Side-chain chemistry at a nanobody interface with 6-carboxy-5,6,7,8-tetrahydropterin synthase

A binder that covers a surface of mixed polarity has to bury nonpolar groups closely while giving the charges among them something in exchange for the water they lose. This was the problem posed by a site on bacterial 6-carboxy-5,6,7,8-tetrahydropterin synthase, where aromatic, aliphatic and charged side chains lay together on a helix and the neighboring C-terminal tail. A script chose swaps in a 117-residue nanobody, and each variant was compared with the working design, the best one obtained up to that point. All structures and effects on binding came from computational prediction, and none was measured.

The target sequence was: MLTITREFRFDAAHRLFLNGLTDRENRDIFGQCSKLHGHTYRLRVTVSGRVHPNGMILDFTDLKQIVDEKIIARYDHAFLNEWDEYRDQPTTVENMCLHIFKVLFPCFEALGAVLTRVQICETPDAWATVTPDV

The starting nanobody sequence was: QVQLVESGGGLVQPGGSLRLSCAASRSLSDFFYIGWYRQAPGKERESVASHTSDGEIVYADSVKGRFTISRDNAKNTVYLQMNSLKPEDTAVYYCTTVDDRTLRLSWGQGTQVTVSS

This is the structural model for those sequences.
């Protein structure tokens, strides 16, 4: 299957924290990650689809515009814990990855492209990846 | 898994209306994405209308103002109201869902809509 991928960066602060638990309880579960800290995240977005007569599945500029508008504009220079999508779940890269997939999926469907993978990392050597079940 | 059963298709004259229904075997709250797709003979399948769990509704440009997606959560049923039908709307229409946890895409069997005089 032919795919195209674009990588994005954003800087954000967060803490691993469950609302309704005390600071001590959160520290017991998440350790030092329960304290406010920041990362430079990398986000990879992979789409597939028909190769059009111009030789492209989708213009990389259109891919960039969607992700910038829907994800980067919201998350860059933000405190992630303030967002409703993380009210009832911690801001782990696993949860972020799944949520980002759900936000982007309808956008690419509307363009006739298929979102096949979303990947995110807090450090260059450790990635969370989501793909749909078959 | 989910079973999706479409109904309400048929033959209609240009300018007419049809209402498609899609009954799901599970609660609609299990899906972050619910949509209608269509496929005309010799064409690729295309998204027509969709509804996401955050309340966003998206329509293809070719159907804006003529088609309306809606849902009845109590009946686990999704609807597509199609007004001002044109011959180019002739296609098999499919109900689709994407599971909130597994991201699995599911399709119904489709219902034929034919717009001709």
């Amino acid at each position: 299957m032919l795919t195209i991928t674009r990588e994005f960066r954003f800087d954000a602060a967060h803490r691993l924290f469950l609302n309704g638990l005390t600071d001590r309880e959160n520290r017991d579960i998440f350790g030092q990650c329960s304290k406010l800290h920041g990362h430079t995240y990398r986000l990879r977005v992979t789409v597939s689809g028909r190769v059009h007569p111009n030789g492209m599945i989708l213009d990389f500029t259109d891919l960039k515009q969607i992700v910038d508008e829907k994800i980067i504009a919201r998350y860059d220079h933000a405190f992630l814990n303030e967002w409703d999508e993380y009210r009832d779940q911690p801001t782990t890269v696993e949860n972020m990855c799944l949520h980002i997939f759900k936000v982007l999926f309808p956008c690419f469907e509307a363009l006739g492209a298929v979102l096949t993978r979303v990947q995110i990392c807090e450090t260059p050597d450790a990635w969370a990846t989501v793909t749909p079940d078959v | 898994q989910v079973q999706l059963v479409e109904s309400g298709g048929g033959l209609v004259q240009p300018g007419g209306s049809l209402r498609l229904s899609c009954a799901a075997s599970r609660s609609l709250s299990d899906f972050f994405y619910i949509g209608w797709y269509r496929q005309a003979p010799g064409k690729e399948r295309e998204s027509v209308a969709s509804h996401t769990s955050d309340g966003e509704i998206v329509y293809a440009d070719s159907v804006k103002g003529r088609f309306t997606i809606s849902r009845d959560n109590a009946k686990n049923t999704v609807y597509l109201q199609m007004n001002s039908l044109k011959p180019e709307d002739t296609a098999v229409y499919y109900c689709t869902t994407v599971d909130d946890r597994t991201l699995r895409l599911s399709w119904g069997q489709g219902t034929q809509v034919t717009v001709s005089s």

Residues were numbered sequentially along each chain, without an antibody numbering scheme. In the starting model, Phe32 and Tyr33 of the binder's CDR1 and Thr52 of its CDR2 lay against the target helix bearing Lys102, Phe105 and Pro106. CDR3 met the same helix through Val98, Asp100 and Leu103, and reached the tail, Pro132 to Val134, through Thr102, Leu103 and Arg104. From the framework, Tyr37 formed a hydrogen bond with the target's Glu109, and Glu44 a salt bridge with its Arg50.

In the first trial, the predicted effect of Y33L on binding was severely detrimental. The binder's Tyr33 had rested against the target's Phe105 and Pro106, whereas with leucine the complex could not be placed reliably. Aromatic rings make good partners for both phenylalanine and proline, and a shorter, branched side chain may have been a poor substitute for that flat surface.

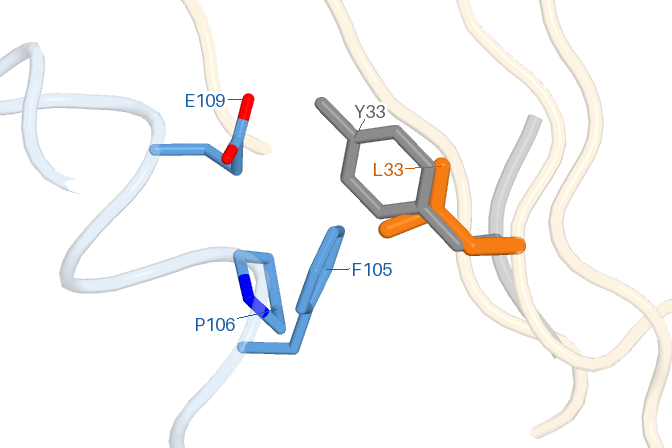
The Y33L swap beside Phe105, Pro106 and Glu109, with the old side chain in gray, the new one in orange and target residues in blue. Dashes in these pictures mark polar contacts in a single prediction; the description keeps to bonds found in a majority of the models.

In the F32L variant of the second trial, the binder's modelled hold on the target was far weaker. Phe32, the adjacent CDR1 residue, had lain against the target's Lys102 and Phe105, where a ring could cover both the lysine's hydrocarbon stem and the other ring. Leucine gave no dependable binding geometry, which suggested that hydrophobicity alone was insufficient here.

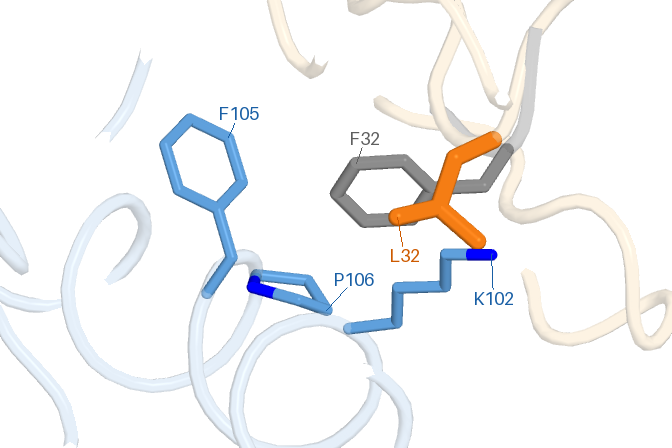
The F32L variant laid onto the earlier design's pose, with target residues Lys102, Phe105 and Pro106.

The F32Y variant of the third trial was predicted to bind much less avidly than the working design. It kept the ring that had met the target's Lys102 and Phe105 and added only a hydroxyl, yet its position on the target became uncertain. Taken with the leucine result, this pointed to a closely fitted space that accepted neither a change of shape nor a polar extension.

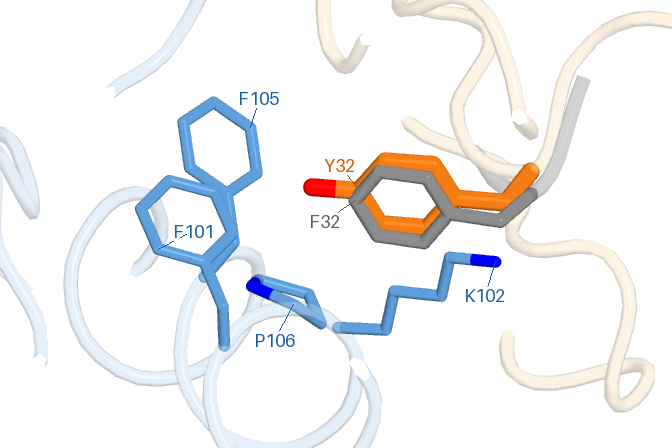
The F32Y swap with target residues Phe101, Lys102, Phe105 and Pro106.

The fourth trial gave D100S, a variant expected to show weaker binding than the working design. Asp100 in CDR3 had engaged the target's Lys102 through both a backbone hydrogen bond and a salt bridge. Serine retained the hydrogen bond but had no charge to offer the lysine, and the missing ion pair was the likeliest cause of the decline.

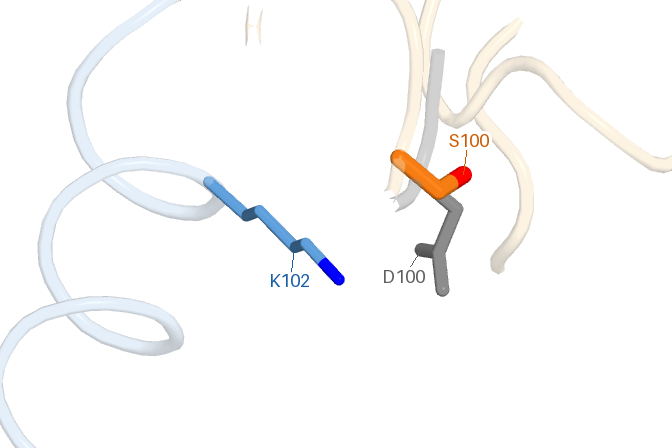
The D100S swap with the target's Lys102.

Introduced in the fifth trial, T52M loosened predicted binding. Threonine and methionine at this CDR2 position both leaned on the target's Pro106, so the contacts did not explain the difference. The longer, more flexible side chain found no additional partner to repay the cost of ordering it.

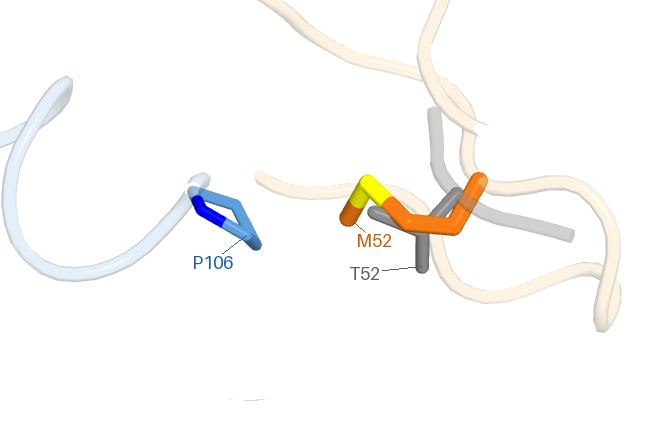
The T52M swap with the target's Pro106.

In the sixth trial, the computed effect of Y33F was strongly unfavorable. The ring that had covered the target's Phe105 and Pro106 remained, but without its hydroxyl no trustworthy complex emerged. Aromatic shape therefore could not be the whole requirement at binder position 33. A polar tip may have mattered so near the target's Glu109, although no hydrogen bond from Tyr33 was identified.

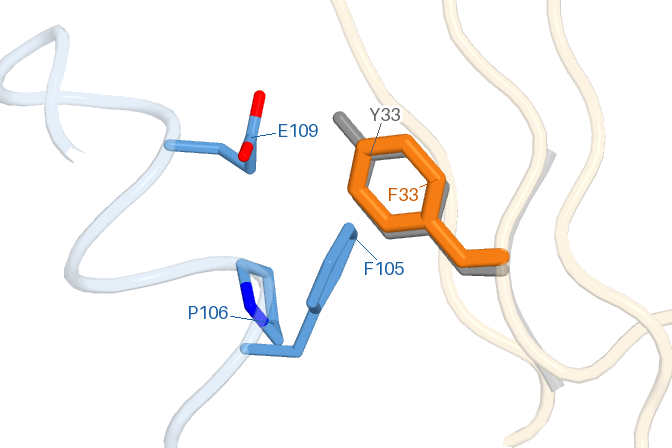
The Y33F swap with target residues Phe105, Pro106 and Glu109.

With F32W and T102N together in the seventh trial, the binder's predicted hold was far weaker. Phe32 had contacted the target's Lys102 and Phe105, while Thr102 in CDR3 had lain against its Asp133 and shared a main-chain hydrogen bond with it. The double variant had no well-defined placement. An oversized indole would fit the earlier sensitivity of position 32, but the two swaps could not be separated.

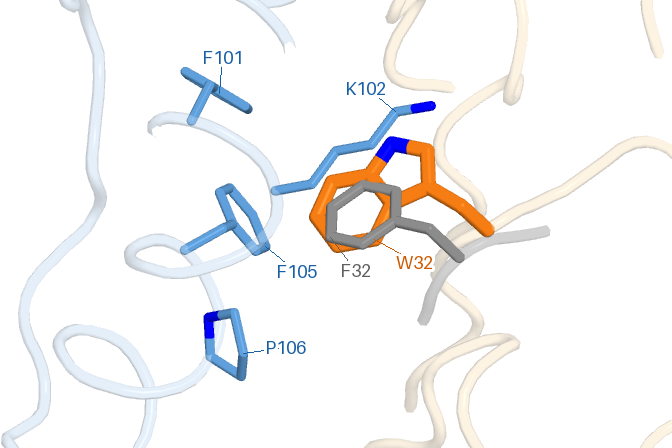
The F32W swap with target residues Phe101, Lys102, Phe105 and Pro106.

The V58F variant of the eighth trial was predicted to bind more avidly than the working design. Val58 in CDR2 had only grazed the target's Ala110, whereas phenylalanine settled against it. Alanine's small side chain leaves room for a bulky partner, and the ring probably buried nonpolar surface that valine could scarcely reach. This variant replaced the starting sequence as the working design.

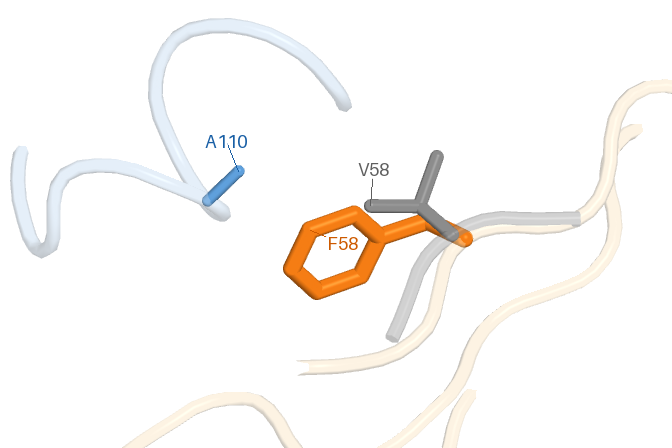
The V58F swap with the target's Ala110.

The ninth trial combined I34L and L105R in a variant expected to show stronger binding. Neither isoleucine nor leucine at position 34 in CDR1 made lasting contact with the target. Leu105 in CDR3 had made none either, but arginine there formed a salt bridge with the target's Glu109. The binder's Tyr33 also came against Glu109, and its Arg104 paired with the target's Asp133. A long, positive side chain suited the glutamate, though an indirect contribution from Leu34 could not be excluded. Both swaps were carried forward.

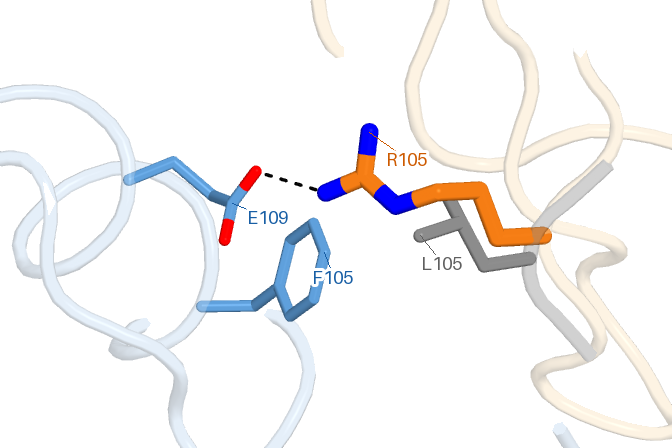
The L105R swap with target residues Phe105 and Glu109.

Introduced in the tenth trial, T102I left predicted binding about the same. In this comparison, both threonine and isoleucine only brushed the target's Asp133, and the variant gained a main-chain hydrogen bond between its Leu103 and that residue. The threonine hydroxyl thus seemed dispensable, as would be natural if the tail were held largely through backbone atoms. The swap was not retained.

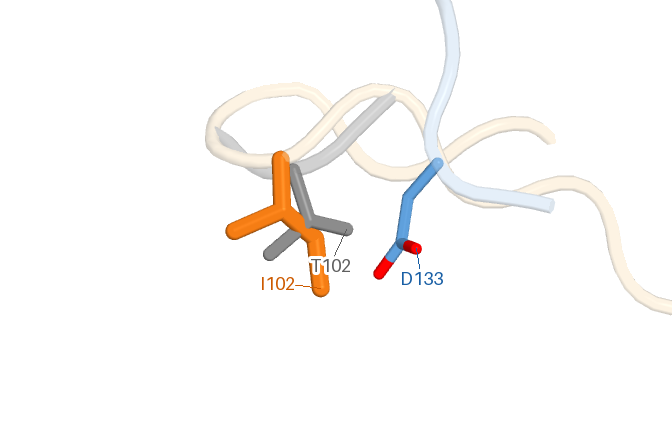
The T102I swap with the target's Asp133.

In the eleventh trial, the modelled effect of V98N was favorable. Asparagine lay against the target's Phe105, as valine had. Elsewhere in CDR3, Leu103 regained contact with the target's Lys102, while Arg104 lost its salt bridge to Asp133. A slight resettling of the loop was possible, but these contacts offered no clear reason for the gain. Asn98 entered the working design.

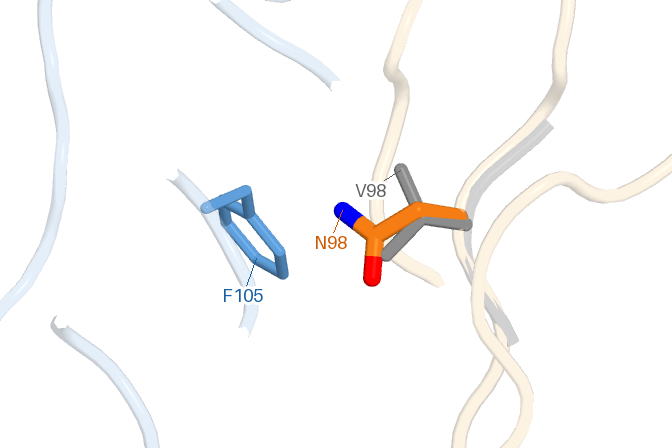
The V98N swap with the target's Phe105.

In the D100W variant of the twelfth trial, the binder's computed hold on the target was weaker. Tryptophan kept the backbone hydrogen bond to the target's Lys102 and lay against that residue, but the salt bridge was gone. Although an indole can associate favorably with lysine, it apparently did not make up for the carboxylate. Asp100 stayed.

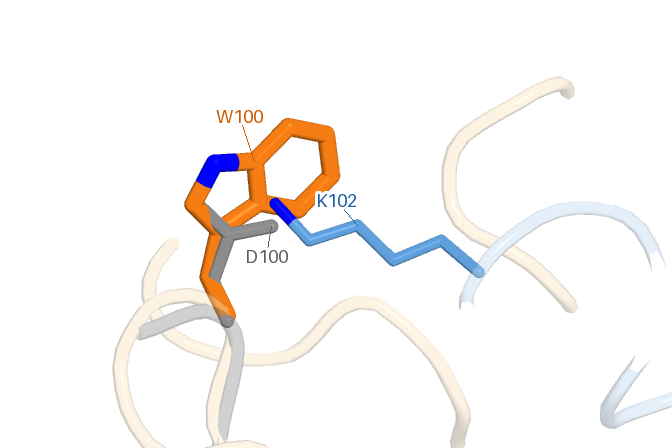
The D100W swap with the target's Lys102.

The thirteenth trial paired Y33W with T102S, and the variant was predicted to bind less avidly than the working design. Tryptophan touched the target's Phe105, Pro106 and Glu109, just as tyrosine had, and serine preserved threonine's contact and main-chain hydrogen bond with Asp133. With the partners unchanged, the loss had no evident explanation and could not be assigned to either swap. Neither was kept.

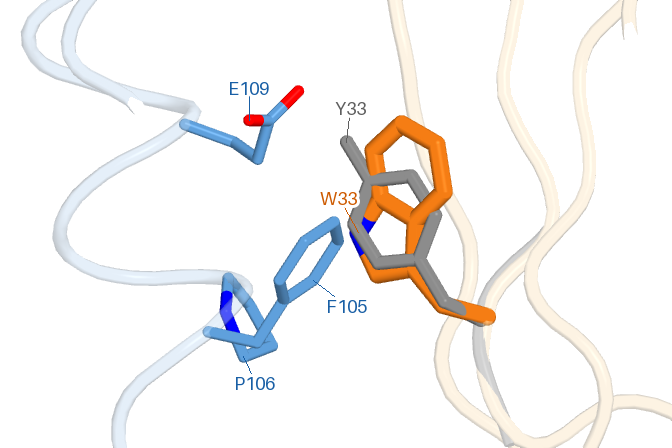
The Y33W swap with target residues Phe105, Pro106 and Glu109.

The variant of the fourteenth trial, carrying Y33R and F58Y, was expected to show weaker binding. Arg33 stayed against the target's Phe105 and formed a salt bridge with Glu109, but gave up Pro106. Tyr58 met Pro106 and Cys107 in place of Ala110. The binder's Tyr37 and Ser47 came to rest against Glu109, while its Glu56 in CDR2 lost a salt bridge to the target's Lys70. These scattered changes suggested that the binder had shifted, through either swap or both, and the working design was left as it was.

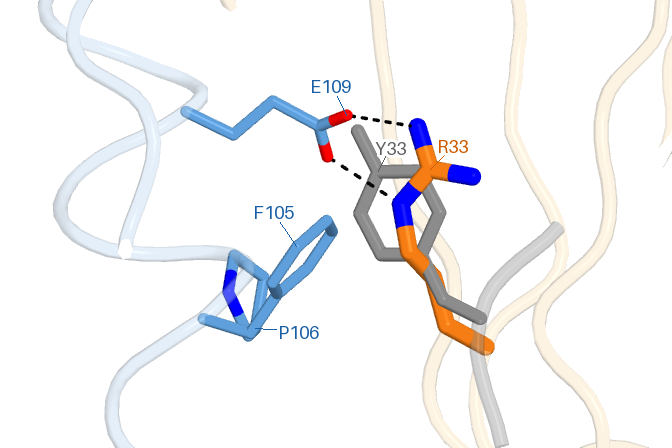
The Y33R swap with target residues Phe105, Pro106 and Glu109.

Introduced together in the fifteenth trial, N98V and D100S roughly preserved predicted binding. The restored valine still met the target's Phe105, and serine kept the backbone hydrogen bond to Lys102 while losing the salt bridge. The binder's Arg104 gained contact with the target's Val134. Since valine and serine had each been the poorer choice in earlier comparisons, their effects appeared to depend on the surrounding sequence, and the ion pair with Lys102 seemed helpful without being essential. The pair was not adopted.

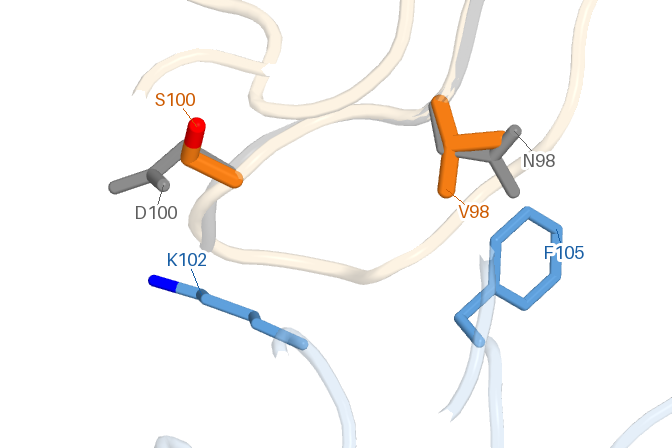
The D100S and N98V swaps with target residues Lys102 and Phe105.

In the sixteenth trial, the predicted effect of D100Y with R104P was severely detrimental. Asp100 had bonded to the target's Lys102, and Arg104 had lain along Asp133 and formed a hydrogen bond with the backbone of Val134. The variant could not be positioned with any certainty. It removed charged groups facing both the helix and the tail, and proline may also have distorted CDR3, but the share of each swap was unknown.

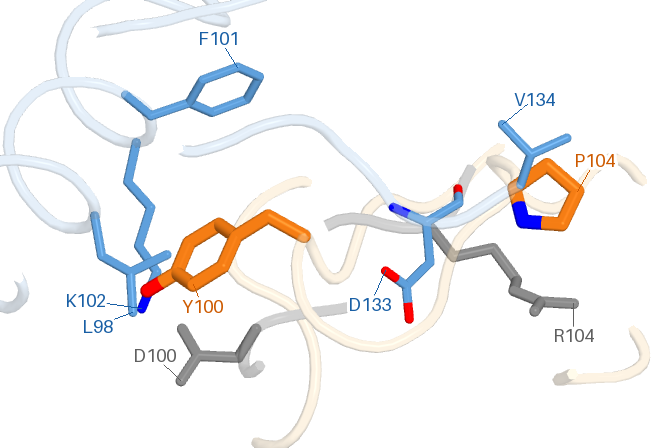
The D100Y and R104P variant laid onto the earlier design's pose, with target residues Leu98, Phe101, Lys102, Asp133 and Val134.

The best design overall was the one reached in the eleventh trial, carrying I34L, V58F, V98N and L105R. It had a confidently modelled interface and was predicted to bind far better than the starting nanobody.

Its sequence was: QVQLVESGGGLVQPGGSLRLSCAASRSLSDFFYLGWYRQAPGKERESVASHTSDGEIFYADSVKGRFTISRDNAKNTVYLQMNSLKPEDTAVYYCTTNDDRTLRRSWGQGTQVTVSS

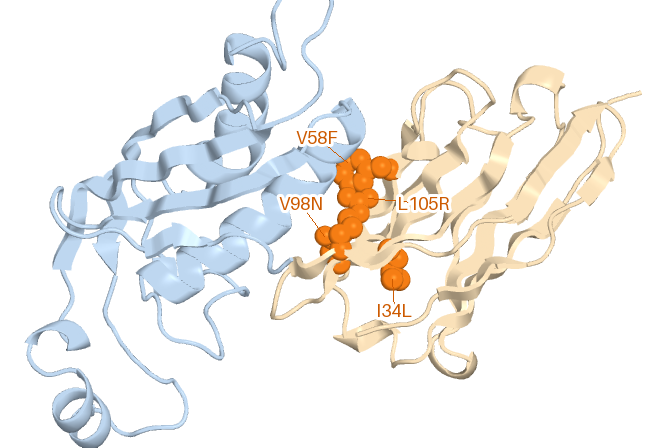
The whole final complex, with the target in pale blue, the binder in pale orange and the side chains that differ from the start as orange spheres.

The predictions favored a closely fitted aromatic pair on the target helix, with the binder's Phe32 against Phe101, Lys102 and Phe105, and its Tyr33 against Phe105, Pro106 and Glu109. Around this pair they favored a phenyl ring at binder position 58 over the target's Ala110, a compact threonine at 52 beside Pro106 and, less consistently, asparagine at 98 beside Phe105. The binder's Leu103, never varied, supplied nonpolar contact with the target's Leu98, Phe101, Lys102 and Pro132.

At the charged residues, the favored design offered the binder's Asp100 to Lys102, its Arg105 (introduced with Leu34) and Tyr37 to Glu109, and its untested Glu44 and Glu56 to Arg50 and Lys70. It held the tail largely through hydrogen bonds to the target's backbone, from Arg104 and from position 102, where isoleucine served about as well as threonine. The predictions argued most strongly against replacing Phe32 or Tyr33, even with close relatives, and against changing Asp100 and Arg104 together to tyrosine and proline. They also disfavored methionine at position 52 and giving up the charge at position 100 on its own.